A binder for this site on the small ribosomal subunit protein uS8 faces a mixed chemical problem. Aromatic and aliphatic side chains lie among polar loops and positive charges, so it must cover greasy surface without leaving polar groups stranded away from water.

The target sequence is: MNLSDPVANMLTSIRNANMRGYKTVIFPYSVFKWQICKKLVGNNFLSQCWYDDKNRNIKVDIKYANQNSRIHQIKKISKPSQHIHWQVAELKKNCRGRGFYFISTPFGLLTHREALAKNQGGKIIFFIS

The starting binder, a 94-residue minibinder, is: DEELVEELEKILEKLGKVDRDFFKNMSRDLLELIEDYREKKTLRSYLRIVKKGNYYLTDPQQEEEAPPEVEKLLEEMLKVVEEMQKKYEEEASQ

This is the structural model for those sequences.
Amino acid sequence: MNLSDPVANMLTSIRNANMRGYKTVIFPYSVFKWQICKKLVGNNFLSQCWYDDKNRNIKVDIKYANQNSRIHQIKKISKPSQHIHWQVAELKKNCRGRGFYFISTPFGLLTHREALAKNQGGKIIFFIS
Amino acid sequence: DEELVEELEKILEKLGKVDRDFFKNMSRDLLELIEDYREKKTLRSYLRIVKKGNYYLTDPQQEEEAPPEVEKLLEEMLKVVEEMQKKYEEEASQ
Repeated sequence: MNLSDPVANMLTSIRNANMRGYKTVIFPYSVFKWQICKKLVGNNFLSQCWYDDKNRNIKVDIKYANQNSRIHQIKKISKPSQHIHWQVAELKKNCRGRGFYFISTPFGLLTHREALAKNQGGKIIFFIS
Repeated sequence: DEELVEELEKILEKLGKVDRDFFKNMSRDLLELIEDYREKKTLRSYLRIVKKGNYYLTDPQQEEEAPPEVEKLLEEMLKVVEEMQKKYEEEASQ
């Protein structure tokens, strides 16, 4: 029996579209996916996102500059079978270099930099660079 | 503010009727925190509602495909929790 992971499915769709150079990706709506998409727009990985209420889909546009997107890697970190939690000390140790870790915290979905600014650890959802 | 708390309570009562443990636990936990807030009326008890709401709204387990009507309730919950958090931050900044 396979465990469902709709966020991993969304991230795979974005990764595949990015590799093929497609502009728009469409996937089923959920509140969590929508929160992720808004964060990706705010961090310039996506140029925009829309909710298609009629079909209950999210539509996103990948941001391209100079014929290339800003997306080099997308990796789901926590899986249904294995949840990864980092405290502040682990965030400081593990979140070095380029890219963004996205973290579920008591203050919502945050990047690692936002989480550190609030002195909060949490569940590591995914990485994108 | 009591208007936002009342709105959240109505949403949680509907979510608590969904036949999945995740939503039943969410509803129970948050309704208990709302009751505590109504008794104490402190900024701290209000913040606990916001924090627990964010925990459940960003929990991958809520990600299992839910019926459209449940997803609409979660949309409403997200909006209310975000507004509650904004009001908390305004009060805390004074």

All structures and binding outcomes here are computed, and none has been checked by experiment.

At the start, the binder's third helix lies against the target loop around Pro106 and Phe107. The binder loop that follows passes the target's Ser30 and Phe32, and the fourth helix rests on the target's Tyr29 and Val31. Each round edits the best binder so far, called the reference.

Predicted affinity after Thr58Leu stands level with that of the reference. The threonine, in the third helix, packs against the target's Phe32, Ser104, Gly108 and Leu109 and hydrogen-bonds to Ser104. Leucine covers the same residues without the hydrogen bonding, so extra nonpolar bulk may simply offset the lost polar contact. The reference keeps threonine.

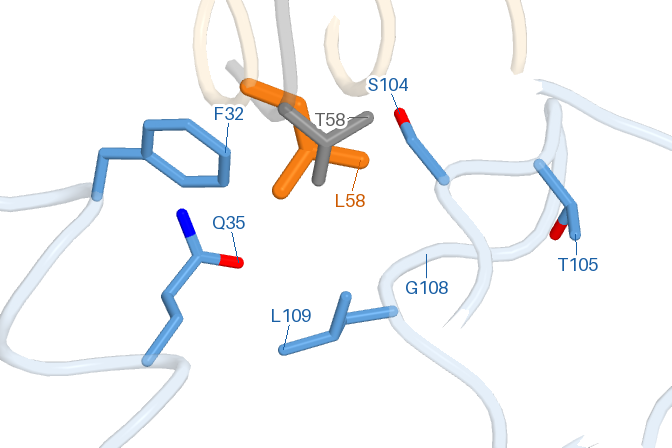
Thr58Leu near target Phe32, Ser104, Gly108 and Leu109, with the old side chain gray, the new one orange and target residues blue. Only one of the repeated predictions is pictured each time, with dashes for its possible hydrogen bonds; the text goes by what most predictions agree on, which may be fewer bonds.

Against the reference, the variant with Glu63Arg and Leu78Gly loses heavily on predicted affinity. The binder's loop residue Glu63 packs on the target's Pro6 and Phe32 and hydrogen-bonds to Ser30 and the Lys33 backbone, while Leu78, in the fourth helix, covers the target's Val31 and Gln35. The variant has no reliable placement on the target. Reversing a charge could be responsible, as could replacing a packing side chain with helix-destabilizing glycine. Both edits are dropped.

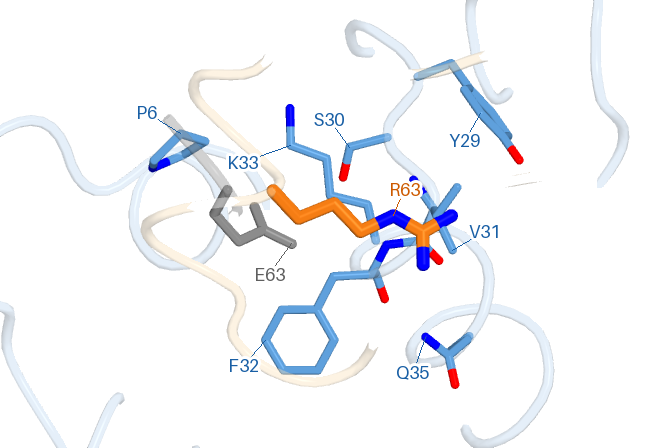
Glu63Arg near target Pro6, Ser30, Phe32 and Lys33, with the variant laid onto the earlier design's pose.

In the Gln62Met variant, the modelled interaction with the target is preserved. The loop glutamine only grazes the target's Val31 and Phe32, and methionine finds no lasting contact. With little to lose and little gained at this position, the reference stays as it is.

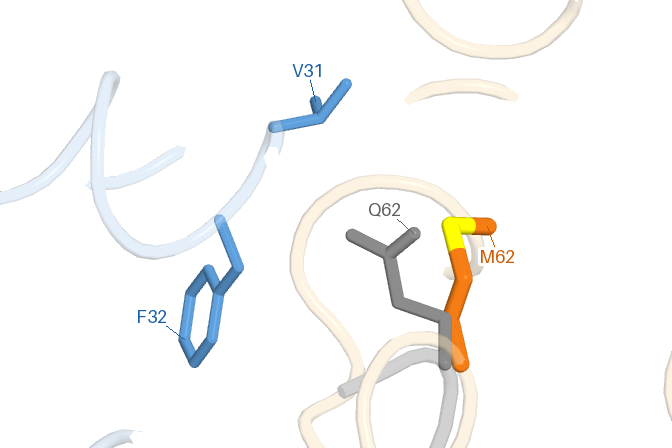
Gln62Met beside target Val31 and Phe32.

After Glu63Ser and Glu64Lys, the binder is expected to hold the target more tightly than the reference does. Serine retains the packing on the target's Pro6 and a hydrogen bond to Ser30, but gives up Phe32 and Lys33. Lysine packs on Pro6, which the old glutamate hardly reached. Nearby, the binder's Gln62 settles against the target's Phe32. A smaller, less acidic loop segment may fit better, though neither edit can be credited alone. The pair enters the reference.

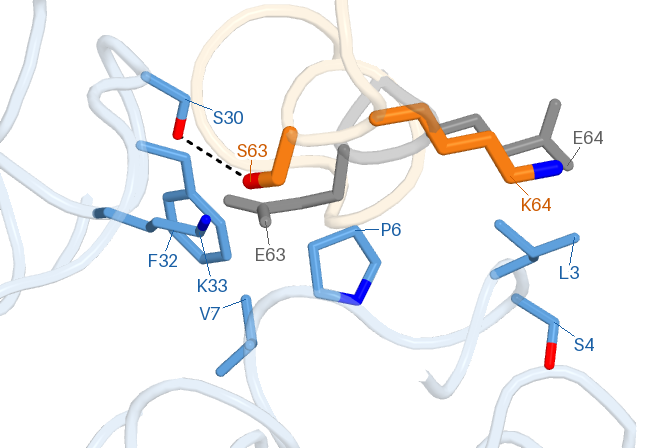
Glu63Ser and Glu64Lys near target Pro6, Ser30, Phe32 and Lys33.

For Tyr55Thr, computed binding is essentially unaltered. The tyrosine, in the third helix, has no persistent target contact, and threonine just brushes the target's Thr105 and Pro106. The aromatic ring seems to contribute little, even though it sits near the interface. The edit is not kept.

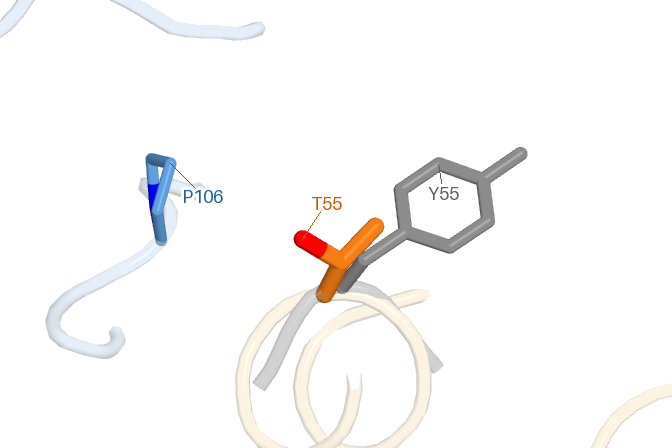
Tyr55Thr beside target Pro106.

When you put Gln62Met into the present reference, predicted affinity rises sharply. Where glutamine packed on the target's Phe32, methionine packs on Val31, and its main chain hydrogen-bonds to Ser30 and to the backbone of Val31 and Phe32. The binder's Ser63 now also reaches the target's Ser30 through its main chain and packs on Phe32.

Glutamine has the same backbone groups, so methionine presumably helps by changing how the loop sits. This edit made no difference before positions 63 and 64 changed, which suggests that its value depends on its neighbours. Met62 is carried forward.

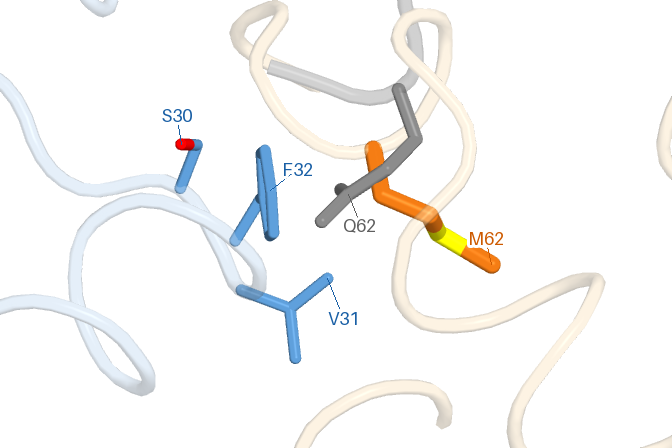
Gln62Met beside target Ser30, Val31 and Phe32.

Predicted affinity after Glu65Tyr stands below that of the reference. The loop glutamate packs on the target's Pro28, whereas tyrosine finds no stable partner. Some main-chain hydrogen bonding from the binder's Met62 and Ser63 disappears, as does a salt bridge from its Glu71 to the target's Arg56. The bulky ring may nudge the loop out of position, and glutamate stays.

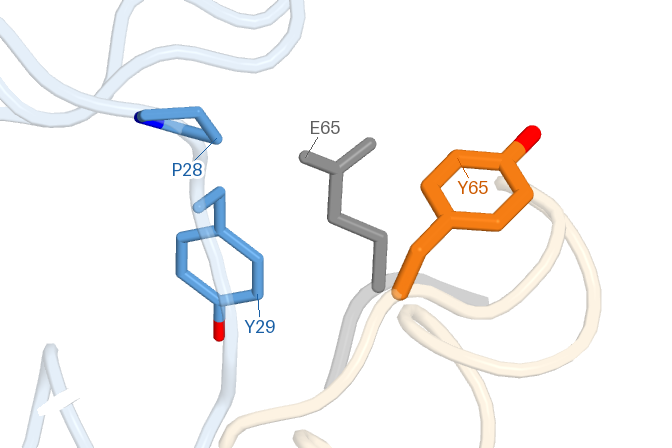
Glu65Tyr beside target Pro28 and Tyr29.

The Val80Thr variant ties with the reference on predicted affinity. Neither side chain at this fourth-helix position keeps contact with the target, and the rest of the interface is unchanged. Threonine is close to valine in shape, which probably makes the swap easy to absorb. Valine remains.

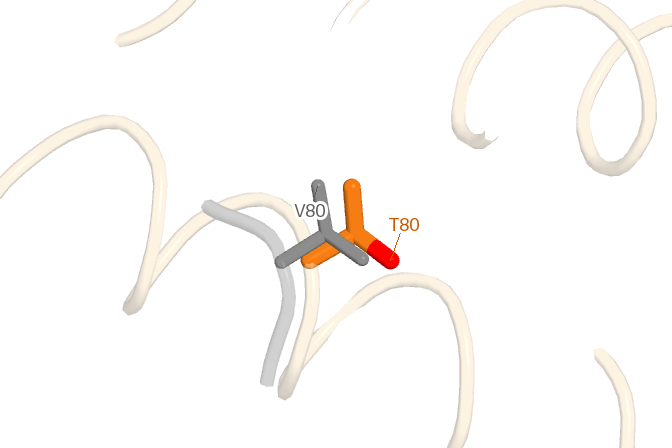
Val80Thr, with no target residue close enough to be drawn.

With Phe22Tyr, the modelled interaction with the target is greatly weakened. Position 22, in the second helix, has no steady target contact with either ring, yet the binder's Met62 loses its main-chain hydrogen bonds to the target's Ser30, Val31 and Phe32. The local contacts do not explain this, although the added hydroxyl could disturb the binder's own packing. Phenylalanine is retained.

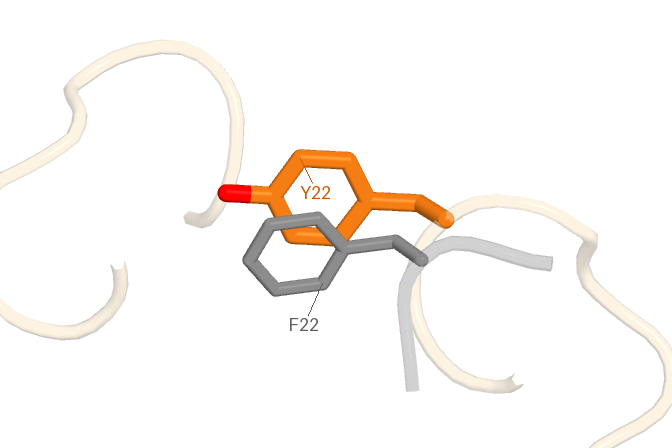
Phe22Tyr, with no target residue near enough to appear.

After Ser63Thr and Gln85Met, the binder is predicted to hold the target far more loosely than the reference does. Ser63 fits against the target's Pro6, Ser30 and Phe32. The binder's Gln85, in the fourth helix, packs on the target's Phe107 and hydrogen-bonds to its backbone. No dependable bound arrangement emerges for the variant. Threonine's extra methyl may crowd the loop, and methionine cannot reproduce the amide's hydrogen bond, but these effects cannot be separated. Neither edit is kept.

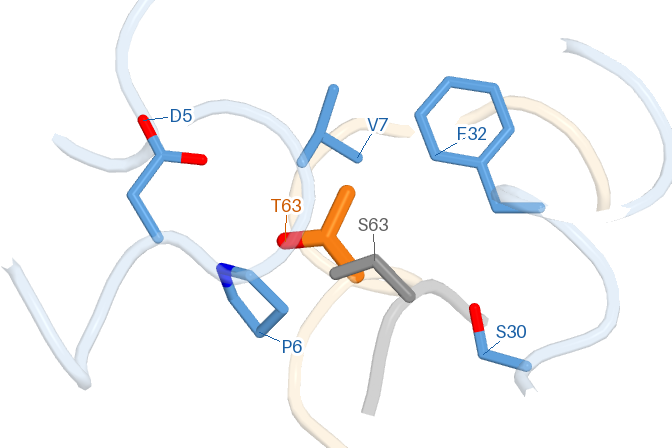
Ser63Thr near target Pro6, Ser30 and Phe32.

For Lys51Leu, computed binding is much weaker. The lysine, in the third helix, packs on the target's Pro106 and Phe107, while the leucine variant has no trustworthy pose. Lysine can lay its long hydrocarbon stem against rings and leave its charge in water, which a shorter, branched side chain may be unable to imitate. Lysine stays.

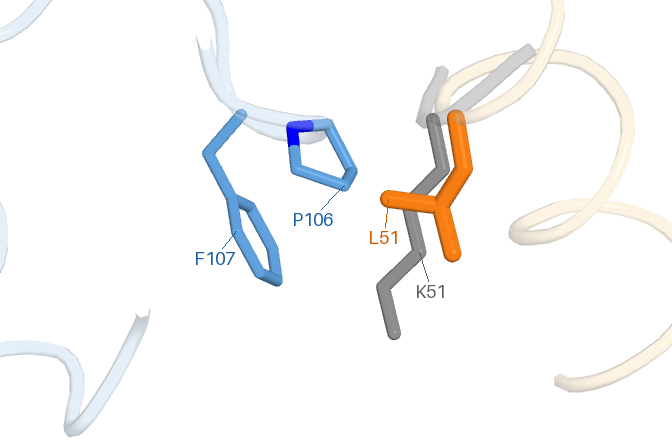
Lys51Leu beside target Pro106 and Phe107.

When you put Lys51Gln and Pro60Ala into the binder, predicted affinity falls steeply. Glutamine still packs on the target's Pro106 but misses Phe107, as now does the binder's Leu47. At loop position 60, proline and alanine alike only skim the target's Lys123, yet the binder's Met62 loses part of its backbone bonding. A shorter reach at 51 or a floppier loop without proline could each account for the result. Both edits are discarded.

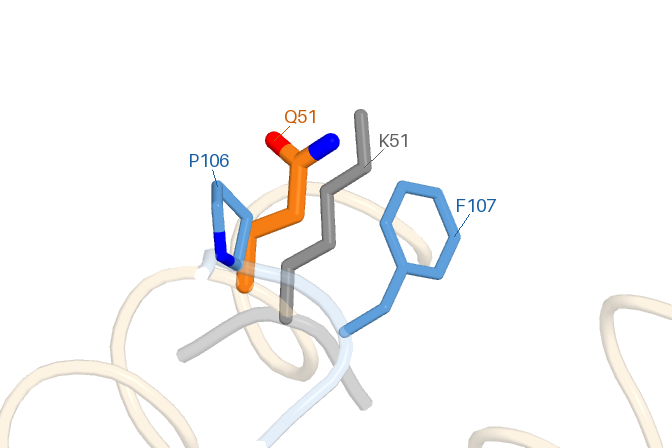
Lys51Gln beside target Pro106 and Phe107.

Predicted affinity after Thr58Asp stands far below that of the reference. Threonine here packs on the target's Phe32 and hydrogen-bonds to Ser104, but with aspartate the binder has no convincing placement. Since threonine and leucine are both accepted, the likely difficulty is stripping water from a carboxylate in a largely nonpolar spot. The edit is dropped.

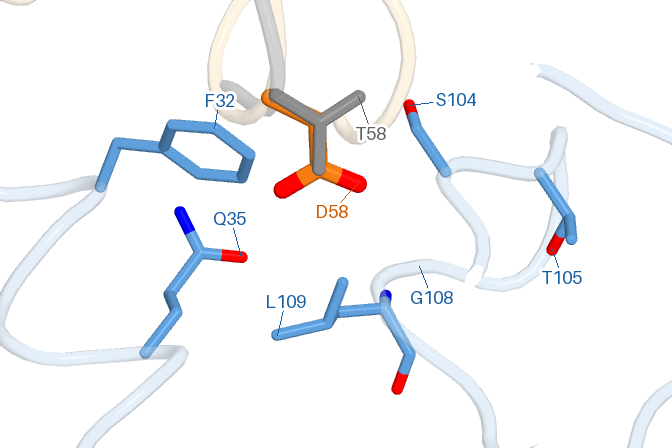
Thr58Asp near target Phe32, Ser104 and Leu109, with the variant laid onto the earlier design's pose.

Against the reference, the Met62Glu variant loses by a wide margin on predicted affinity. Glutamate still packs on the target's Val31, but its side chain takes over the hydrogen bonds to Ser30, Val31 and Phe32 that methionine made through its main chain. The binder's Ser63 and Glu65 lose contacts too. The same target partners are thus engaged in a different geometry, probably at the cost of partly burying a charge. Methionine stays.

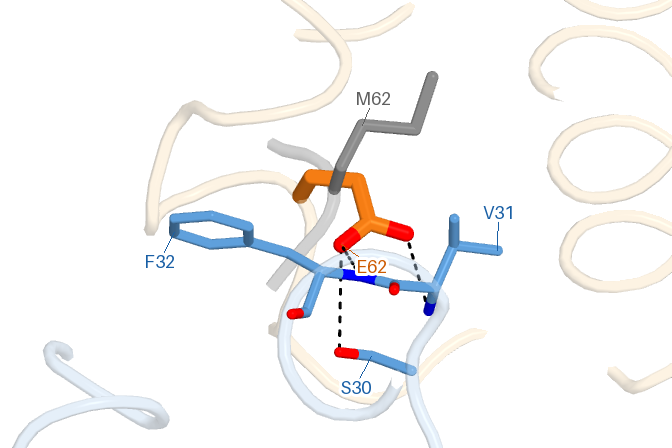
Met62Glu beside target Ser30, Val31 and Phe32.

With Thr58Leu in the present reference, the modelled interaction with the target is strengthened. Leucine gives up threonine's hydrogen bond to the target's Ser104, but extends the packing from Phe32 to Ser104, Gly108 and Leu109. In the starting binder, threonine already covered all of these, and the swap was a tie. Since the loop changed, threonine has covered less, so leucine plausibly has a gap to fill. Leu58 joins the reference.

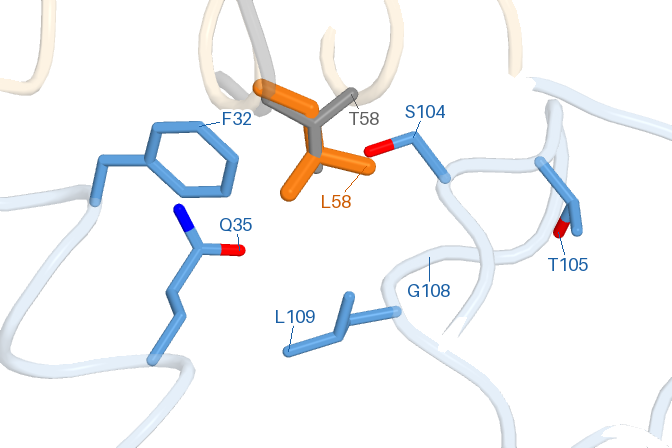
Thr58Leu among target Phe32, Ser104, Gly108 and Leu109.

After Ser63Pro, the binder is expected to hold the target far more loosely than the reference does. Serine's packing on the target's Pro6 and Phe32 and its main-chain bond to Ser30 vanish, and proline makes no lasting contact. The binder's Met62 also loses its backbone hydrogen bonds. Proline lacks an amide hydrogen and restricts the chain, and either feature could spoil this loop's fit. Serine is retained.

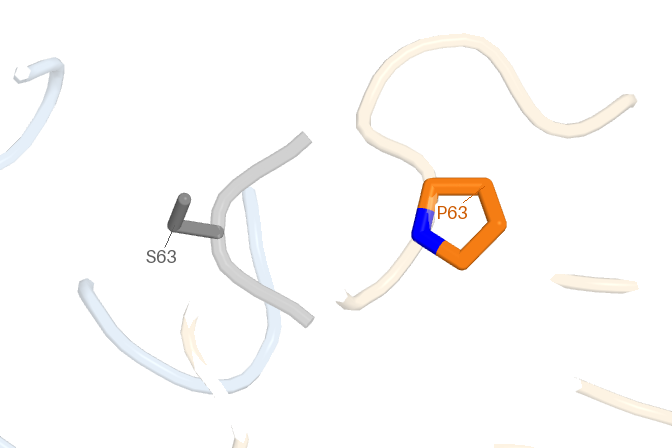
Ser63Pro, with the old binder laid onto the new pose and no target residue close enough to be drawn.

For Ser63Gly, computed binding is much weaker. Glycine makes only glancing contact with the target's Pro6, Ser30, Phe32 and Lys33. The binder's Met62 loses its backbone bond to the target's Val31, and the salt bridge between binder Glu71 and target Arg56 breaks. Smallness alone appears insufficient: the loop probably needs a side chain here to pack and to limit its motion. Serine stays.

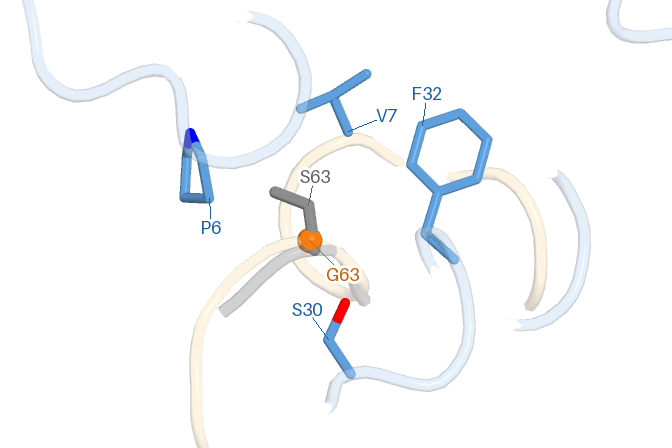
Ser63Gly near target Pro6, Ser30 and Phe32.

The best design overall carries Thr58Leu, Gln62Met, Glu63Ser and Glu64Lys. It is predicted to bind far better than the starting binder, with a confidently modelled interface.

Its sequence is: DEELVEELEKILEKLGKVDRDFFKNMSRDLLELIEDYREKKTLRSYLRIVKKGNYYLLDPQMSKEAPPEVEKLLEEMLKVVEEMQKKYEEEASQ

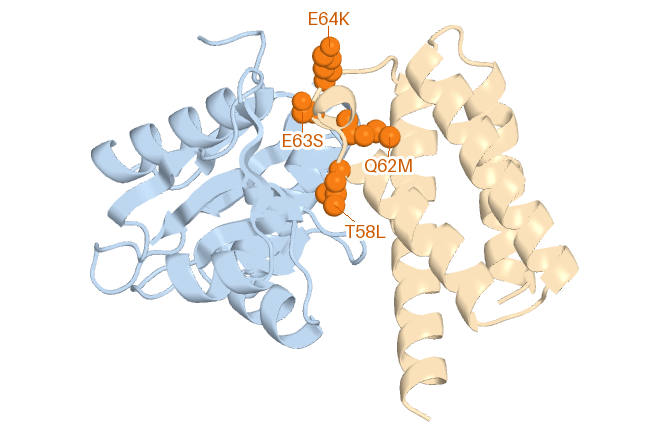
The final complex, with the target pale blue, the binder pale orange and side chains that differ from the start as orange spheres.

The predictions favor a binder whose loop lays its main chain along the target's Ser30, Val31 and Phe32. Methionine at binder position 62 and serine at 63, which arrived together with Lys64, support that arrangement, with Glu65 resting on the target's Pro28. With this loop in place, they favor leucine at 58 to cover the target's Phe32, Gly108 and Leu109, and a long lysine at 51 against Pro106 and Phe107.

Other contacts in the final model are less directly tested. The binder's Leu47 covers the target's Phe107, and its Leu74 and Leu78 cover Val31. Binder amides Asn54 and Gln85 hydrogen-bond to the target backbone at Pro106 and Phe107, while binder glutamates 71, 82 and 89 pair with the target's Arg56, Lys38 and Lys118, respectively.

In the binder, the predictions argue against aspartate at 58, glutamate at 62, proline or glycine at 63, leucine at 51, and tyrosine at 65 or even at 22, away from the interface. They favor keeping acidic side chains where they can meet the target's positive charges, and giving its nonpolar patches a close-fitting cover that leaves the loop's backbone bonds intact.